Designing a nanobody against a YchJ family protein

The target is a YchJ family protein from Actinomycetes, possibly one domain of it: MPATTAEALMRSRFTAYVLGDEDHLFRSWHPRTRPPGPYCHPGTRWTRLEIHEVVEAGAPTGAGLPGPGEAIVDFTAHCTTSDMRGRPVGDALHERSLFRRRGGRWVYVEAVGDDSRGRRG

The starting nanobody, numbered sequentially along its chain, is: QVQLQESGGGLVQAGGSLRLSCTTSGLTSSIRELSWFRQAPGEEREFVGAIYLYVGSTDYADSVKGRFTISRDNAKNTFYLQMNSLKTEDTAVYYCAARAMGSSFGILFTDYWGQGTQVTVSS

Computed backbone of the complex, before any changes:
């Protein structure tokens, strides 16, 4: 069943990173921004996803981000990774991720830069 | 793309002190681990100490605990190895190193190494 929201897609992609499901990651990545694989790295074990904010465009508008058919998911993903000696150490990735609707399904596009002007204002 | 440059090496008498510096540049916000390693002639490279930037902790090899201290100056993008009570066994080339995390969710770590600086401890 395809994800019906950007948040649902983000959660499914996190599970794919946990399970090493390279195919789901490939198929849910926008082709223009998709890097060459592999996407899952055996030295990193993802353990918890924390979603802070989901911003979706409702009706088409000319203002702000995201645009129509787009969403931003702001999250922190927690992991255990390896230090330079190969020992386990905790870490996390914080990202604001752009998702776009394509043909009735959502795909991940890219991390977006700091849009703090709106938050500062 | 992280660059590392060590400085501060030299000749010091046993019992003395020396401070090494490692200046970091490039995508320094991606750095998750800063560390010092050393290598004496004919020996394998060995761990000296590290600072883990996300968890905020430090670790040191047993042979240097209590004598060596890692610190940072965030304004100068520099981290230091303060070496006190130096012994002839501390003679080595000292390398600073960094492990950087990629910015995408798909995480790649890249390790960067400095060129090394010679520390010679004379009796």

All structures and binding changes here come from a prediction model, not from measurement.

Step 1. Y54L in CDR2 and F105M in CDR3 are together predicted to be tolerated, with no clear gain, and are not kept. Binder L54 still touches target D91 but loses the tyrosine's contact with A92, while binder Y52 and V55 lose their packing on target V89 and G90. Binder M105 occupies much the same hydrophobic pocket as the phenylalanine. With both made at once, their separate effects cannot be read from this step.

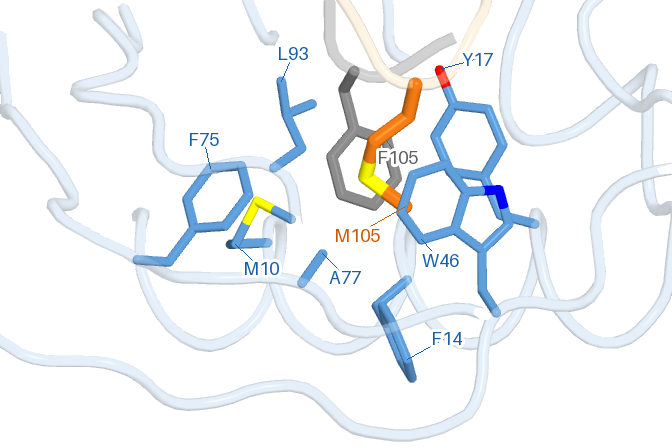
F105M beside target F14, Y17, W46 and L93, with the old side chain gray, the new one orange and target residues blue. Each close-up shows one of several predicted models, with close polar atoms joined by dashes; the text follows the consensus of the predictions, so the two can differ.

Step 2. F105M alone is expected to enhance affinity and enters the working design. Like the phenylalanine, methionine lies against target F14, Y17, F75, A77 and L93. It gives up M10 and a backbone hydrogen bond to E95 but reaches W46, and the backbone of binder G106 gains a hydrogen bond to target Y17. A flexible chain may fit this largely aromatic pocket better than a rigid ring. By comparison, Y54L probably cancels this benefit in step 1.

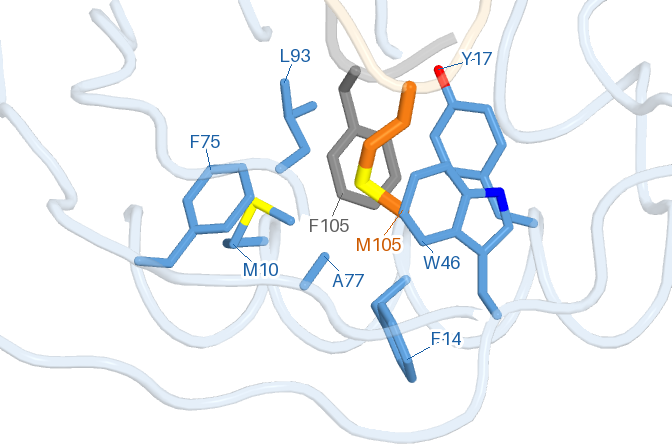
F105M among target M10, F14, Y17, W46, F75, A77 and L93.

Step 3. E33W in CDR1 is predicted to be damaging and is discarded. The glutamate sits near the like charge of target D83 and hydrogen-bonds to the backbone of M84. Tryptophan removes the charge and touches both residues, but that bond disappears, and binder R99 loses its hold on D83 and M84. The large ring may crowd its neighbours.

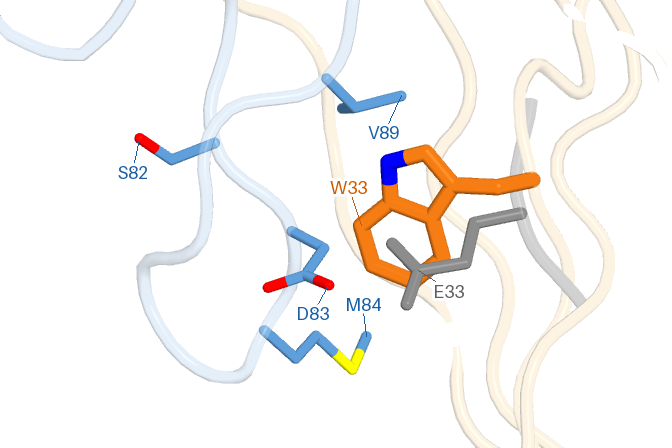
E33W near target S82, D83, M84 and V89.

Step 4. With D111F in CDR3, the modelled interface is essentially unchanged, and the aspartate stays. Either side chain rests against target M84. Binder R99 trades its hydrogen bonds to the backbone of target S82 and D83 for a salt bridge with D91, an exchange that may roughly balance.

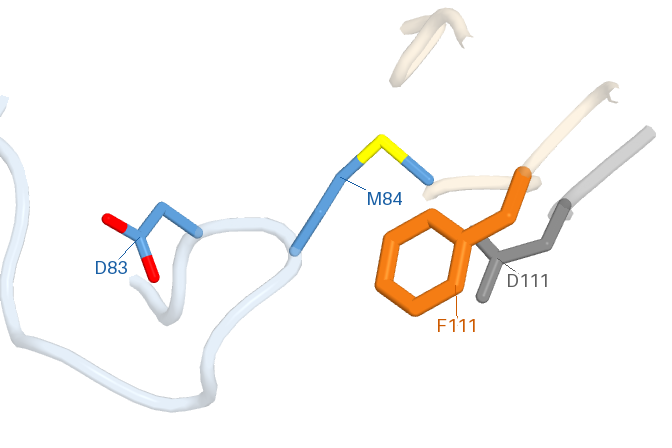
D111F beside target D83 and M84.

Step 5. S103P in CDR3 is predicted to be tolerated but is not adopted. The serine only grazes target L93, E95 and A111, and proline grazes just E95. There seems to be little to lose here, and restricting the backbone brings no evident benefit.

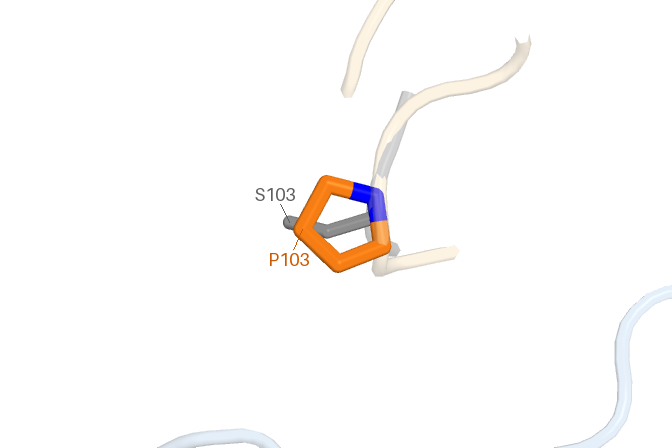
S103P, with no target residue near enough to be drawn.

Step 6. Y54R is expected to reduce affinity, so the tyrosine remains. Arginine might seem a natural partner for target D91, yet it only lies against that residue and forms no salt bridge. The contact with target A92 goes, as does that between binder V55 and target G90. Covering this stretch of strand appears to matter more than matching its charge.

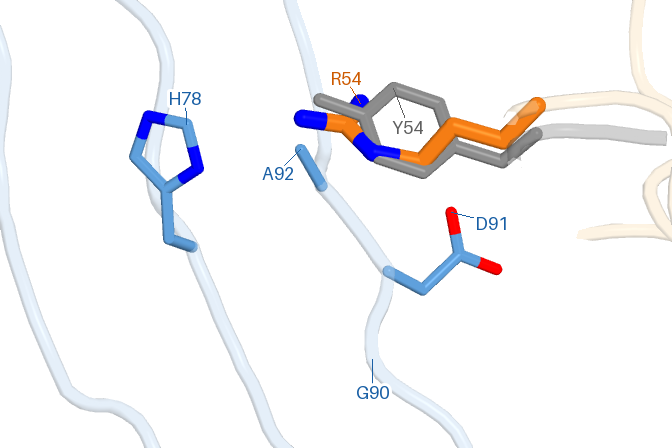
Y54R near target H78, G90, D91 and A92.

Step 7. L108R in CDR3 leaves predicted affinity about the same and is not carried forward. Leucine leans on target H41, whereas arginine merely brushes the loop at P36, G37 and P38. This side-chain contact with H41 therefore seems dispensable.

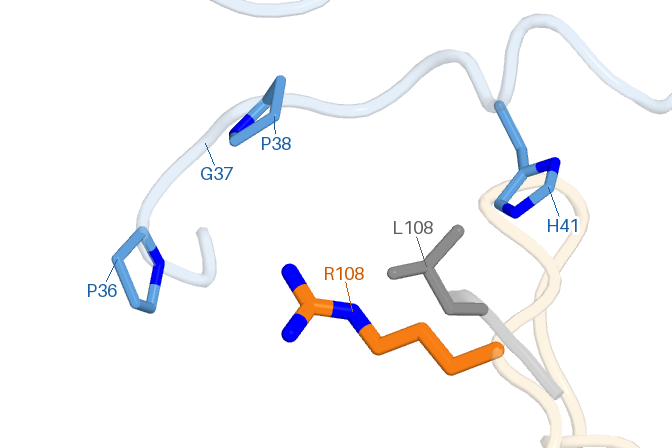
L108R with target P36, G37, P38 and H41.

Step 8. With R32I in CDR1, the modelled interface deteriorates, and the substitution is dropped. Arginine forms a salt bridge with target D91 and a hydrogen bond to the backbone of A92. Isoleucine still touches D91 but can make neither polar interaction, which probably explains the loss. A new contact between binder F37 and target R85 does not make up for it.

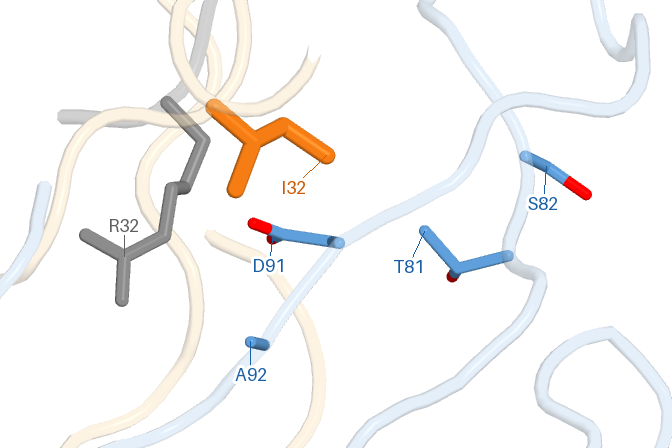
R32I near target T81, S82, D91 and A92.

Step 9. Y54T is predicted to be damaging and is set aside. The short threonine hardly reaches target D91 and misses A92, and binder V55 again parts from target G90. Leucine, arginine and threonine all give up the A92 and G90 contacts, suggesting that the broad tyrosine ring both covers the strand and positions its neighbour.

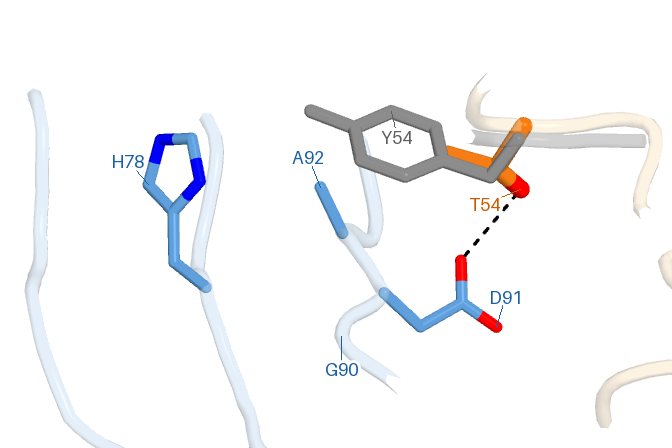
Y54T with target H78, G90, D91 and A92.

Step 10. A98G and G102Q, both in CDR3, are together predicted to be tolerated, and neither is kept. Binder position 98 stays at the fringe of target M84, while position 102 loses its faint contact with L93. Elsewhere, the backbone of binder M105 gains a hydrogen bond to target W46, but that of G106 loses its bond to Y17. The loop appears to rearrange without net benefit.

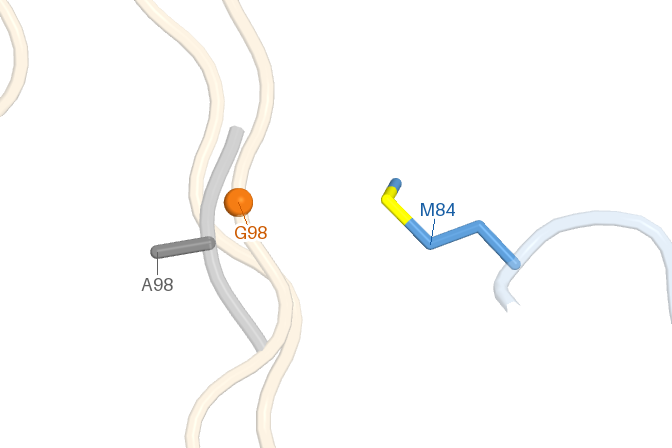
A98G beside target M84.

Step 11. The pair E33M and L108V has no clear effect on predicted affinity and is not retained. Binder M33 touches target D83 but loses the glutamate's contacts with M84, and binder V108 only skims target H41. Relief of charge repulsion may offset these losses, though the pair cannot be separated. The result hints that tryptophan's bulk, more than the lost hydrogen bond, is the trouble in step 3.

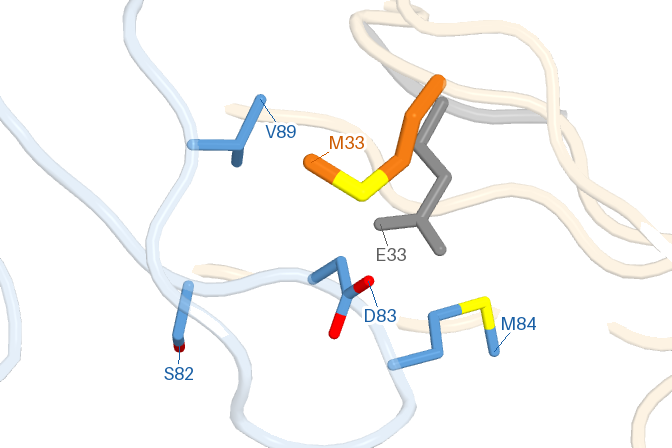
E33M near target S82, D83, M84 and V89.

Step 12. R99Y in CDR3 is expected to reduce affinity, and the arginine stays. Tyrosine lies against target D83 and M84 but lacks arginine's hydrogen bonds to the backbone of S82 and D83, and binder D111 loses touch with M84. Unlike in step 4, no salt bridge replaces those bonds, so this acidic region probably favors a positively charged donor.

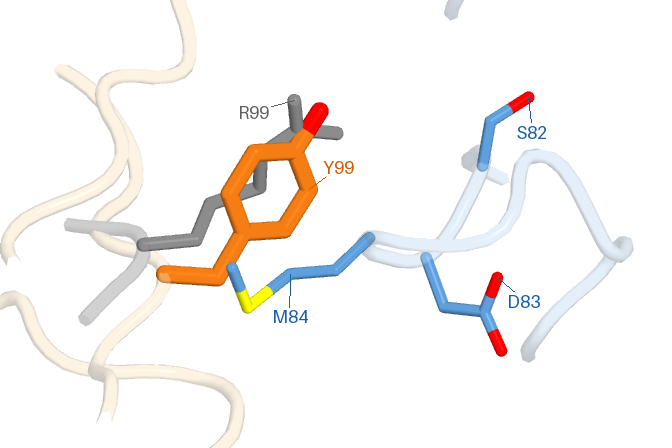
R99Y beside target S82, D83 and M84.

Step 13. L108P is predicted to be advantageous and joins F105M in the working design. Proline rests on target H41, as leucine does. The new contacts arise in CDR2, where binder Y54 reaches target G90 and V55 reaches V89. Since arginine here is tolerated with little target contact, the gain may come from proline shaping CDR3 and settling the whole binder, though the local contacts do not establish this.

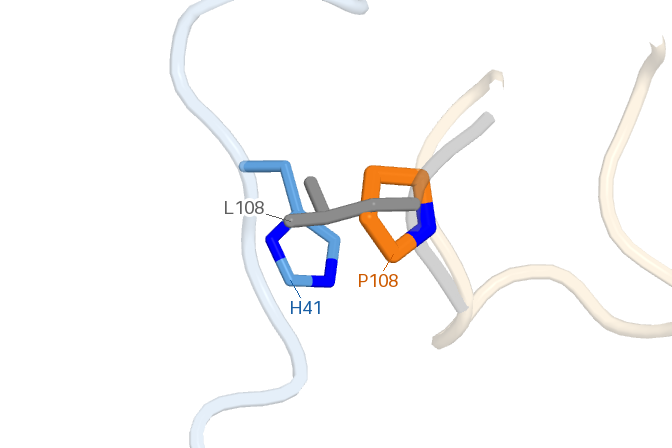
L108P against target H41.

Step 14. With S104T and G106D in CDR3, the modelled interface improves, and both pass into the working design. Binder T104 remains peripheral, lightly touching target Y108 and A111 as well as L93 and E95. Binder D106 keeps the glycine's backbone hydrogen bond to target H41 and adds a side chain against Y17, W29 and Y39. Filling space beside these rings is a plausible source of the gain, but neither substitution is tested alone.

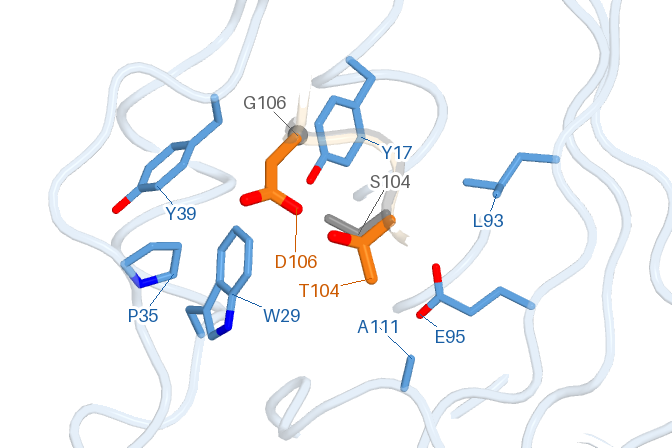
G106D and S104T with target Y17, W29, P35, Y39, L93, E95 and A111.

Step 15. G56D in CDR2 is predicted to be tolerated, without benefit, and is left out. Neither residue makes a lasting contact with the target, which fits the neutral result. Binder T104 gains a contact with target E95, to no apparent effect.

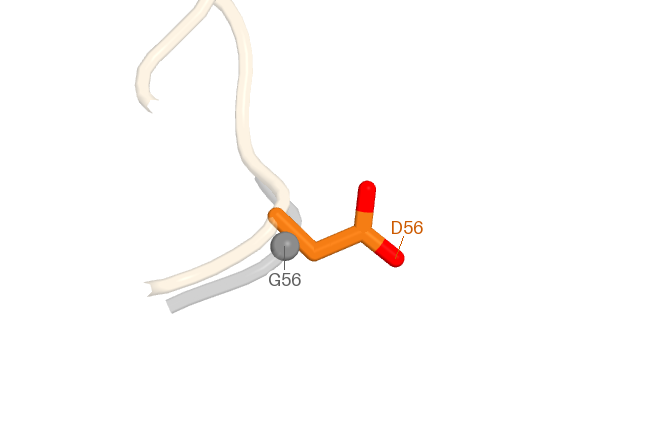
G56D, with no target residue close enough to be shown.

The best design overall carries S104T, F105M, G106D and L108P, all in CDR3. It is predicted to bind far better than the starting nanobody, and its interface is modelled with confidence.

Its sequence is: QVQLQESGGGLVQAGGSLRLSCTTSGLTSSIRELSWFRQAPGEEREFVGAIYLYVGSTDYADSVKGRFTISRDNAKNTFYLQMNSLKTEDTAVYYCAARAMGSTMDIPFTDYWGQGTQVTVSS

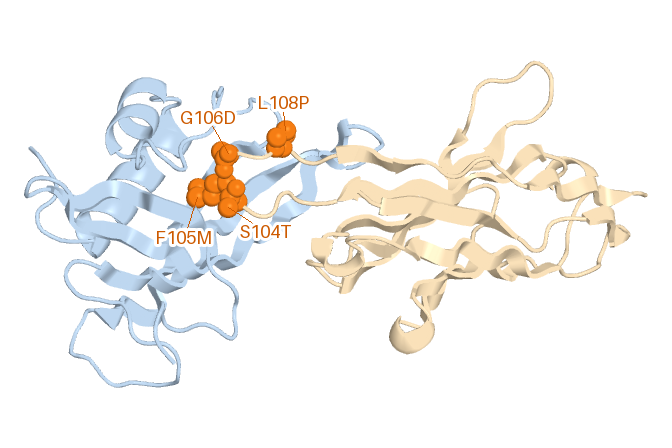
The whole final complex, with the target pale blue, the binder pale orange and the side chains that differ from the start as orange spheres.

For the target pocket formed by F14, Y17, W46, F75, A77 and L93, the predictions favor a flexible hydrophobic side chain at binder position 105, with methionine preferred to phenylalanine. Nearby they favor proline at 108, against target H41, and the pairing of T104 with D106, the latter beside target Y17, W29 and Y39.

Along the target's stretch from S82 to A92, the predictions favor keeping the original binder residues: arginine at 32 for D91 and the A92 backbone, arginine at 99 for the S82 and D83 backbone, and tyrosine at 54 across G90 to A92. Binder Y52 and D59 also make polar contacts with target R85, and binder F37, A97 and W113 surround target M84, although none of these binder positions is varied.

The predictions argue against trading either arginine for an uncharged side chain, removing the ring at 54, or placing a bulky tryptophan at 33. The substitutions tried at binder positions 56, 98, 102, 103 and 111 offer no predicted gain.